# Side-chain preferences of a nanobody against a Bacillales CGCGG family protein

The target is a CGCGG family rSAM-modified RiPP protein from Bacillales, possibly represented here by a single domain.

Target sequence: MHQDWSVDLEHNEYEYDKNLIIVDGIKAVEETAPGYYVNLVTASNFGNPDEYLTPLLIERFGKTIETKFIDQCGCGGYVLRVWKLK

Starting nanobody sequence: EVQLVESGGGLVQPGGSLRLSCAASGFSFNFLRMSWVRQAPGKGLEWVAVINFNGSDKDYVDSVKGRFTISRDNAKKSLYLQMNSLRAEDTAVYYCARVRVRARSPPRDDIDVRGQGTLVTVSS

Here is the predicted structure of the unmutated complex.
């Protein structure tokens, strides 16, 4: 399991497949050690991950996580930070 | 568009120092691991150093430990390599690279080299 880390869901296949962002985002949260966080760095062309990814993470993990959207406008991707509480 | 622009190379005598810089744009630099890699004449790419997104967790290939220091300035979207006590075997084109950490099975890191590099020549 990973301590505080970032996963690249921003470029290549992720630019064309929002479902892959979701699948690999869920997997990244599963691989995050309790007490630590992961930055989900998502492709900018699908917009704010709070609209499509956060609800699915909350449904899957419930109260074992907390999330925060970290806005990164411009040419960077959108970053959703997910704390693995337990 | 992802861009990485290396600079700071040159000709230096053994024992000398150089500081390499890399300007990054078009991606989430502040949230990704970054690396320096090098290619000696007629050889393949060799990993040199890596640094985590927040400036922590630096690591180096054994041959440069104690001589090279990787650093980053997230406000300037810039990566640096301070090279001291240079040796002839450090002669190479140096590239900065982003490290794409994948959550796919099996997990693995991808080193992404995009720039033209900067030539470091260590010669008497």
């Amino acid at each position: 399991m990973h301590q505080d880390w970032s996963v690249d869901l921003e470029h290549n296949e992720y630019e064309y497949d929002k479902n892959l962002i979701i699948v690999d985002g869920i997997k990244a949260v599963e691989e995050t050690a309790p007490g630590y966080y992961v930055n989900l760095v998502t492709a900018s062309n699908f917009g704010n991950p709070d609209e499509y990814l956060t609800p699915l993470l909350i449904e899957r993990f419930g109260k074992t996580i907390e999330t925060k959207f970290i806005d990164q406008c411009g040419c960077g991707g959108y970053v959703l930070r997910v704390w693995k509480l337990k | 568009e992802v861009q990485l622009v290396e600079s700071g190379g040159g000709l230096v005598q053994p024992g000398g120092s150089l500081r390499l810089s890399c300007a990054a744009s078009g991606f989430s630099f502040n949230f990704l691991r970054m690396s320096w890699v090098r290619q000696a004449p007629g050889k393949g790419l060799e990993w040199v150093a890596v640094i985590n997104f927040n400036g922590s967790d630096k690591d180096y290939v054994d041959s440069v430990k104690g001589r090279f220091t990787i650093s980053r300035d997230n406000a300037k979207k810039s990566l640096y390599l301070q090279m001291n006590s240079l040796r002839a075997e450090d002669t190479a084109v140096y590239y900065c690279a982003r490290v794409r950490v994948r959550a796919r099975s099996p997990p693995r890191d991808d080193i992404d080299v995009r720039g033209q590099g900067t030539l470091v020549t260590v010669s008497s």

The target's site combines strands bearing W5, V7, D8, Y37 and V79, a loop spanning L9 to N12, and helical residues including E13, Y14, D24, K27 and A28. Numbering runs sequentially along each chain, without an antibody scheme. All structures and binding effects described here are computed, not measured. Each variant is compared with the reference, the best design up to that point.

## 1. F53M

F53M ranks far lower than the starting design, which remains the reference. In CDR2, F53 rests against target Y37, whereas the methionine variant cannot be placed reliably. A flexible chain is probably a poor substitute for a flat ring against this aromatic surface.

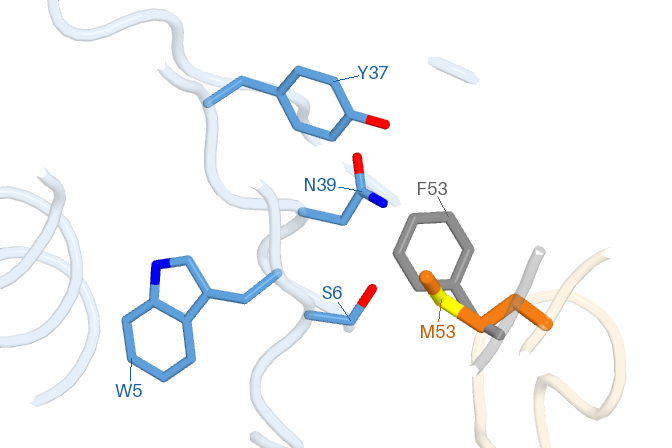
F53M near target W5, S6, Y37 and N39, with the old side chain gray, the new one orange and target residues blue. In every panel, a dashed line is a polar contact in that particular model; the text counts only contacts that most of the models share.

## 2. A103P

Computed binding goes up with A103P, which becomes the reference. The CDR3 alanine touches target A28, while proline reaches target V7, D24 and K27 as well. Binder R102 also gains packing against target Y14. The proline ring plausibly fills the space between strand and helix while stiffening the loop.

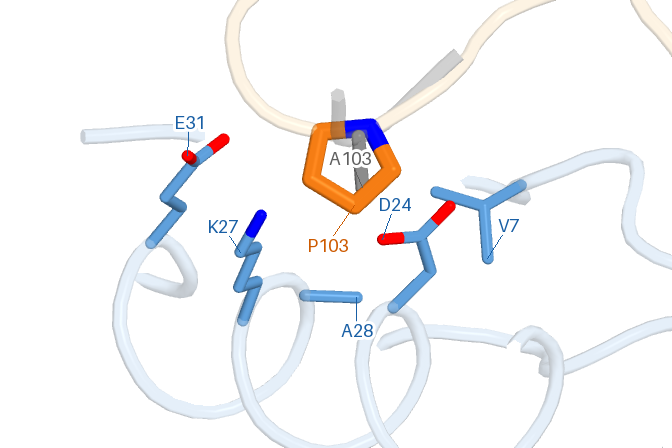
A103P beside target V7, D24, K27 and A28.

## 3. F27R/P103G

F27R/P103G is expected to be a much weaker binder and is set aside. In the reference, F27 in CDR1 shares a backbone hydrogen bond with target C75. The variant yields no dependable complex. Glycine removes the proline ring and may loosen CDR3, but either swap could be responsible.

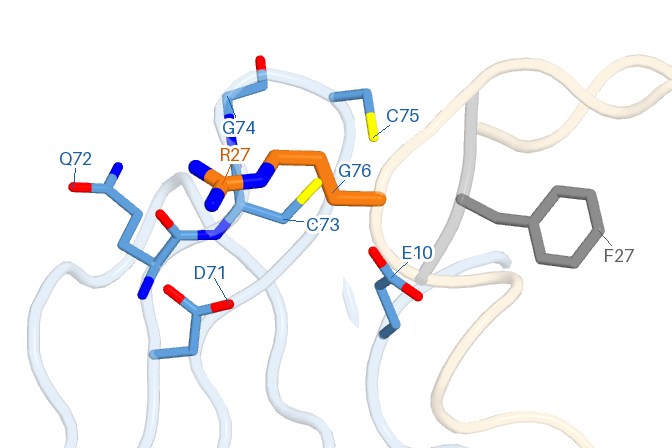
F27R, overlaid on the reference pose, near target E10, C73 and C75.

## 4. L32H/R98Y

The ranking is essentially unchanged by L32H/R98Y, so the reference stands. In CDR1, histidine lies against target D8 as leucine does. In CDR3, tyrosine gives up arginine's salt bridge to target D8 and hydrogen bond to target N12. Either these bonds matter little here or histidine compensates in a way the contacts do not reveal.

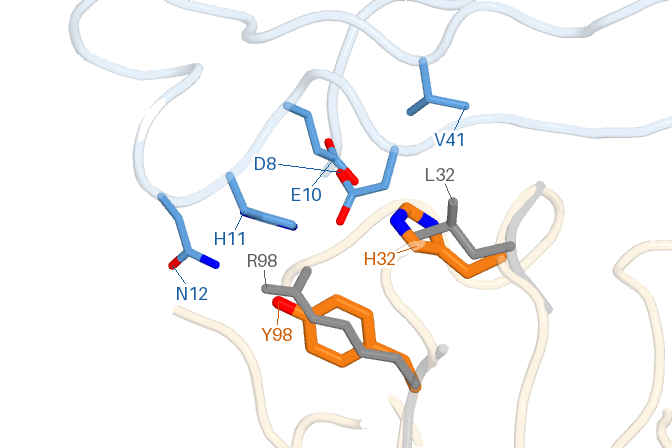
L32H/R98Y beside target D8, H11 and N12.

## 5. F53K/P103T

With F53K/P103T, computed binding drops sharply, and neither swap is kept. The reference sets F53 against target W5 and P103 between strand and helix, while the variant has no trustworthy placement. Both rings give way to polar side chains, presumably at a cost in packing, though their effects cannot be separated.

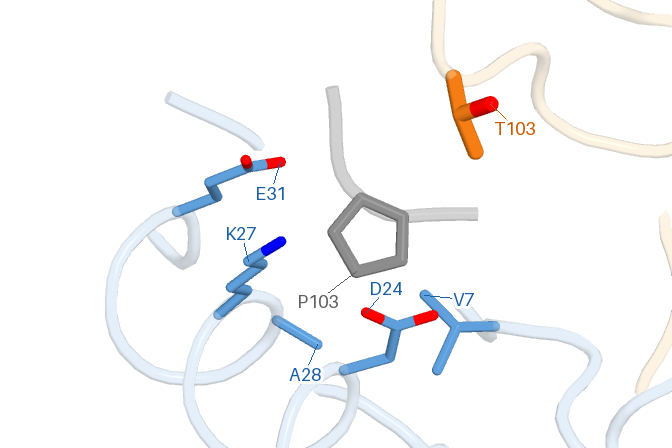
P103T, overlaid on the reference pose, near target V7, D24, K27 and A28.

## 6. F53V

F53V ranks far below the reference and is discarded. Phenylalanine contacts target W5, but valine leaves the binding mode uncertain. Since methionine also fares badly, hydrophobicity alone seems insufficient, and the position probably needs a broad aromatic face.

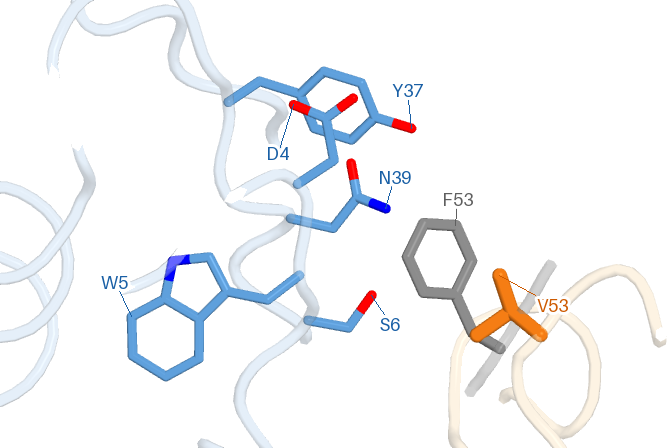
F53V near target W5, Y37 and N39.

## 7. F31Y

F31Y is expected to be a stronger binder and joins A103P in the reference. This CDR1 residue keeps its backbone hydrogen bond to target S6 and its packing against target I70 and V79. Contact with target N39 recedes, but tyrosine now touches and hydrogen-bonds to target D71. Pairing the added hydroxyl with that carboxylate is the likely benefit.

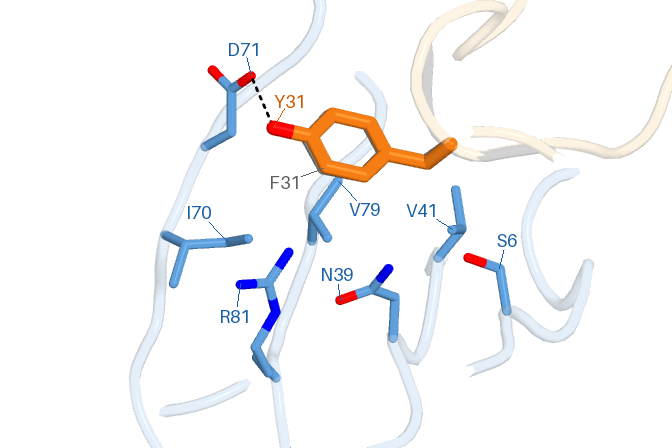
F31Y among target S6, I70, D71 and V79.

## 8. G26D/Y31R

Computed binding falls steeply for G26D/Y31R, leaving the reference in place. Before the swaps, the G26 backbone hydrogen-bonds to target H11 and Y31 covers target I70 and V79. Afterwards, no reliable arrangement emerges. Arginine may suit that nonpolar patch poorly, and aspartate may restrict the backbone at position 26.

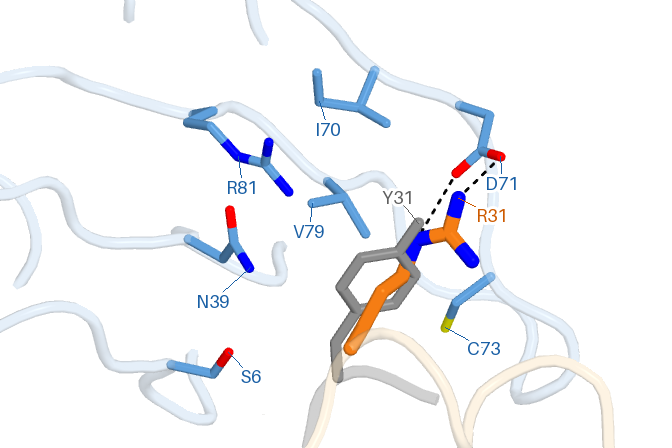
Y31R near target I70, D71, V79 and R81.

## 9. R102H

R102H ranks lower and is not retained. The CDR3 arginine forms a salt bridge with target E13 and lies against target Y14, whereas histidine only grazes the surface. Being shorter and mostly uncharged, it probably cannot replace either interaction.

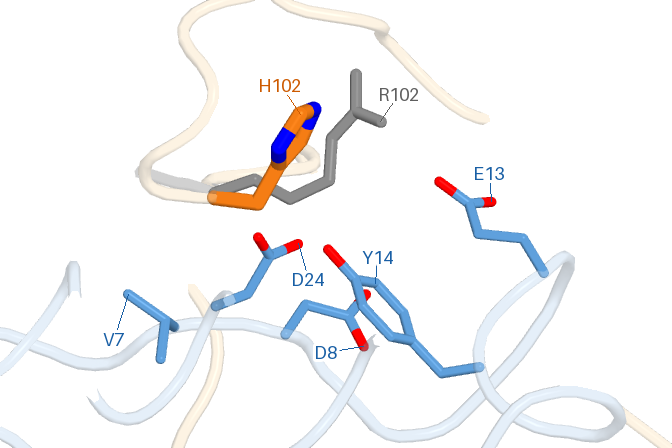
R102H beside target D8, E13 and Y14.

## 10. V101T/R102H

Computed binding goes down with V101T/R102H, and the reference is unchanged. Threonine, similar in shape to valine, preserves the packing against target W5 and the backbone pairing with target D8. Histidine again loses hold of target E13 and Y14, which could account for the decline, given its effect alone.

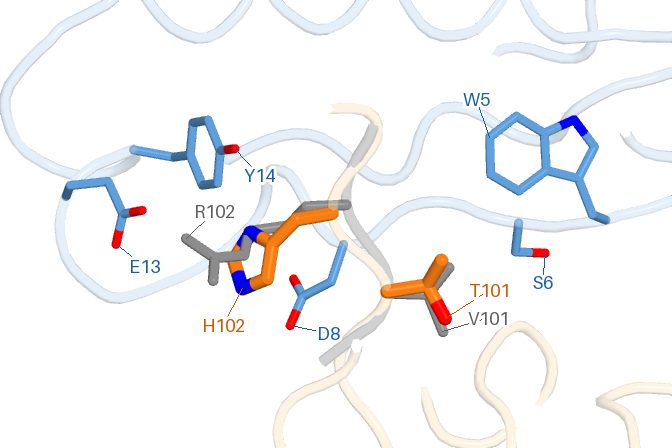
V101T/R102H near target W5, D8, E13 and Y14.

## 11. L32A/R104G

L32A/R104G ranks higher, and both swaps enter the reference. In CDR3, R104 forms a salt bridge with target E31 but also sits against the positively charged target K27. Glycine removes that likely repulsion and hydrogen-bonds to target E31 through its backbone. Meanwhile, target D8 loses its packing with binder position 32 and its salt bridge with binder R98. Charge relief is a plausible explanation, although neither swap is tested alone.

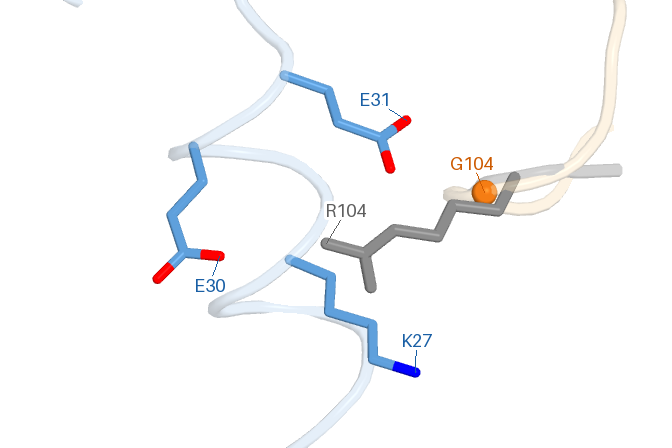
R104G beside target K27, E30 and E31.

## 12. V101I/P103A

V101I/P103A is expected to be a weaker binder and is dropped. Isoleucine keeps the contact with target W5 and the backbone pairing with target D8, but loses target V7. Alanine retains target K27 and A28 while losing V7 and D24. Reduced packing at either position could explain the result.

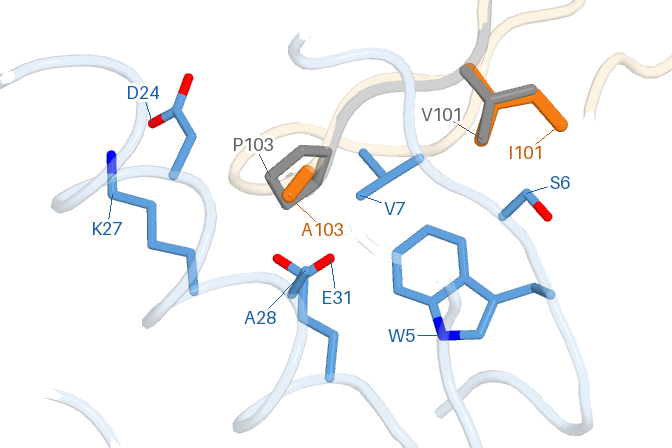
V101I/P103A among target W5, V7, D24, K27 and A28.

## 13. A32L/V99H

Computed binding rises with A32L/V99H, making it the reference. The restored leucine again meets target D8, which position 99 in CDR3 only brushes as either valine or histidine. Binder R98 regains its salt bridge to target D8, and binder R98 and R100 both gain hydrogen bonds to target N12. The benefit may come indirectly from a shift in CDR3, but cannot be assigned to one swap.

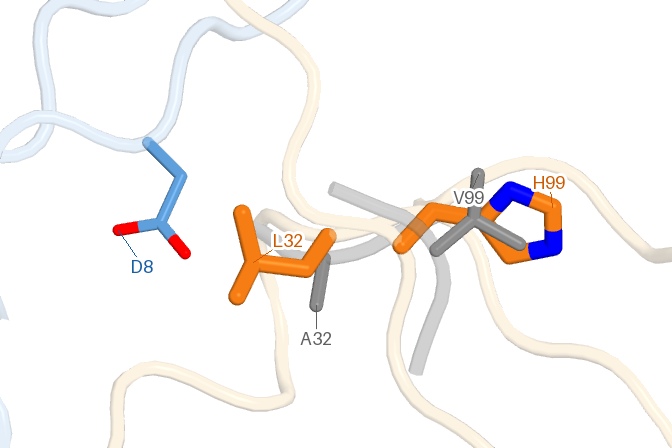
A32L/V99H beside target D8.

## 14. R98M/R102G

R98M/R102G ranks much lower, so both arginines stay. The swaps remove salt bridges to target D8 and E13, a hydrogen bond to target N12 and packing against target Y14. Methionine and glycine make only glancing contacts. Losing two positive charges against this acidic stretch is probably costly, and glycine may also slacken the loop.

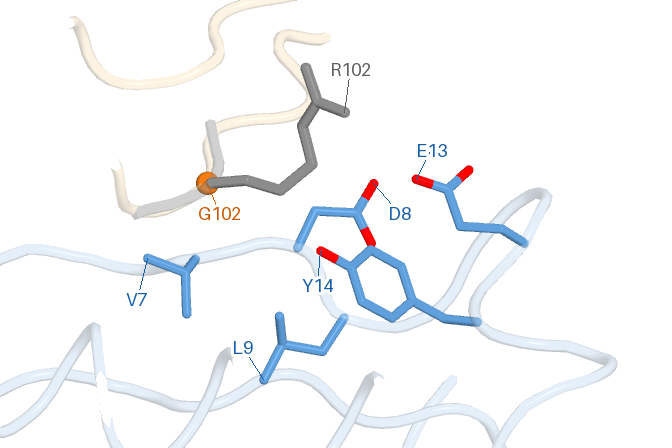
R102G near target D8, E13 and Y14.

## 15. Y31F

Y31F lowers computed binding, and the reference keeps tyrosine. Phenylalanine preserves the backbone bond to target S6 and the packing against target N39, I70 and V79, losing only the interactions with target D71. This reversal supports the inference that the hydroxyl gives tyrosine its advantage.

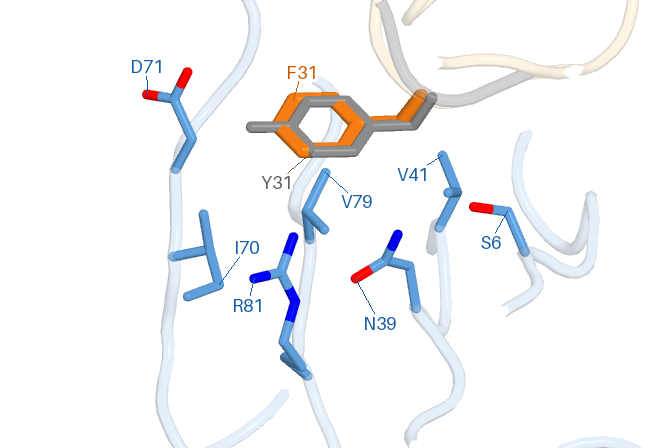
Y31F among target N39, I70, D71 and V79.

## 16. F27V/R100K

A far weaker binder is predicted for F27V/R100K, which is not carried forward. In CDR3, R100 hydrogen-bonds to target N12 and forms a salt bridge with target E13. Lysine does neither despite its matching charge, suggesting a role for arginine's broad guanidinium group. Position 27 hardly meets the target in either form, but its ring may support the shape of CDR1.

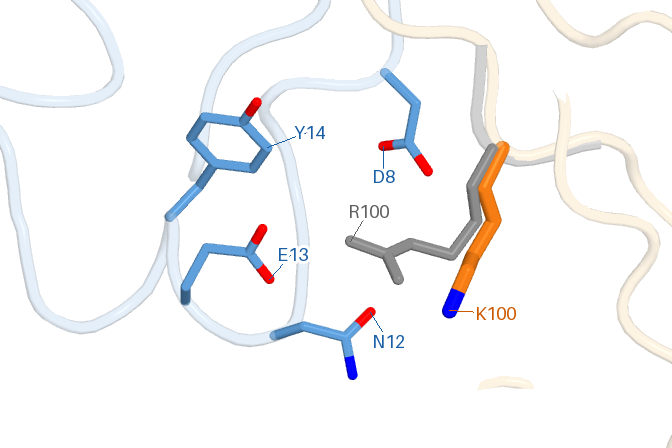
R100K beside target D8, N12 and E13.

## 17. Y31D/P103A

Y31D/P103A falls far down the ranking and is set aside. No credible complex is obtained. Aspartate would remove the ring covering target I70 and V79 and bring a negative charge near target D71. This may compound the reduced packing seen earlier with alanine at binder position 103.

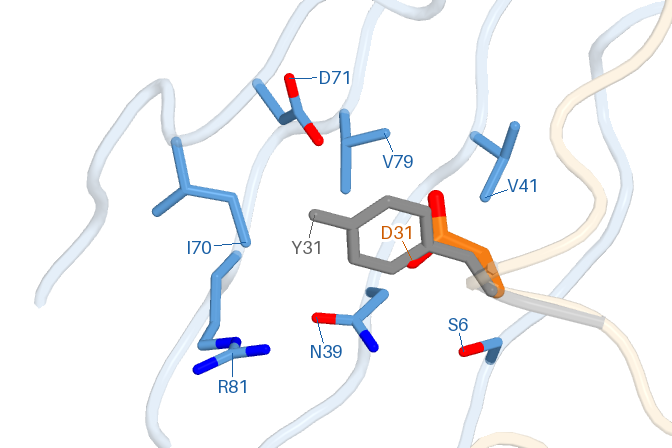
Y31D, overlaid on the reference pose, near target I70, D71 and V79.

## 18. S28N/P103Y

Computed binding goes down greatly with S28N/P103Y, and the reference holds. In CDR1, S28 hydrogen-bonds to target E10 and touches target C73, while P103 nestles between target V7 and the helix. Either larger replacement could crowd its site, but the variant's placement is too uncertain to tell.

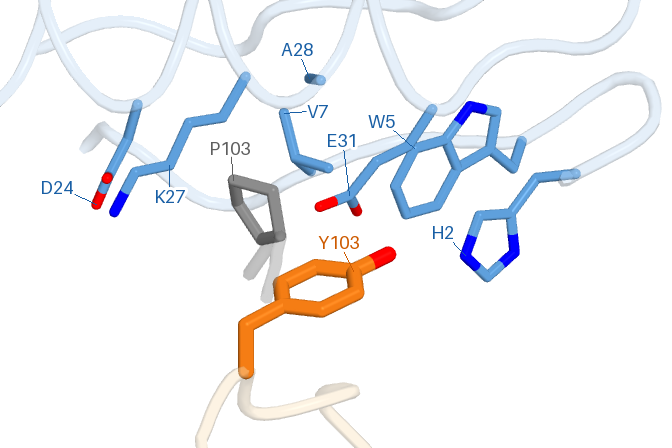
P103Y, overlaid on the reference pose, near target V7, D24, K27 and A28.

## The resulting design and the target's preferences

Variant 13 is the best overall. It differs from the start by F31Y/V99H/A103P/R104G and ranks far above it.

Final nanobody sequence: EVQLVESGGGLVQPGGSLRLSCAASGFSFNYLRMSWVRQAPGKGLEWVAVINFNGSDKDYVDSVKGRFTISRDNAKKSLYLQMNSLRAEDTAVYYCARHRVRPGSPPRDDIDVRGQGTLVTVSS

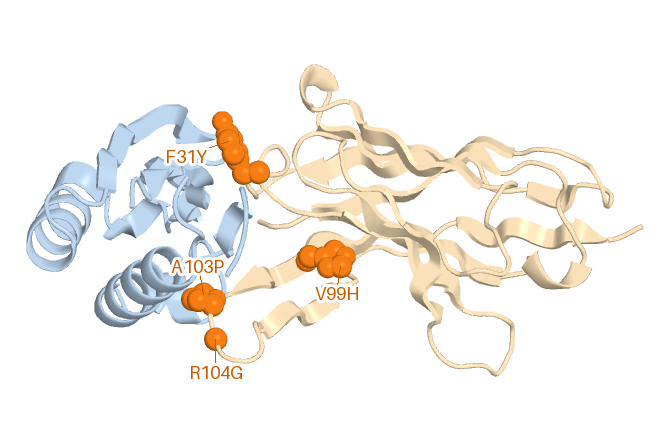
The final complex, with the target pale blue, the binder pale orange and side chains that differ from the start as orange spheres.

The predictions favor three rings on the binder: tyrosine at 31 to cover target I70 and V79 and bond to D71, phenylalanine at 53 against target W5 and Y37, and proline at 103 between target V7 and the helix. Valine at 101 fits against target W5 while its backbone pairs with target D8. Arginine is favored at 102, facing target E13 and Y14, and probably at 100, facing target N12 and E13. The case for binder R98 is mixed, and support for H99 and G104 comes only from paired swaps.

The predictions disfavor non-aromatic replacements at binder position 53, loss of the hydroxyl at 31 and histidine at 102. Paired swaps also caution against a charge at 31, replacing proline at 103 and, more tentatively, placing a positive side chain at 104 beside target K27.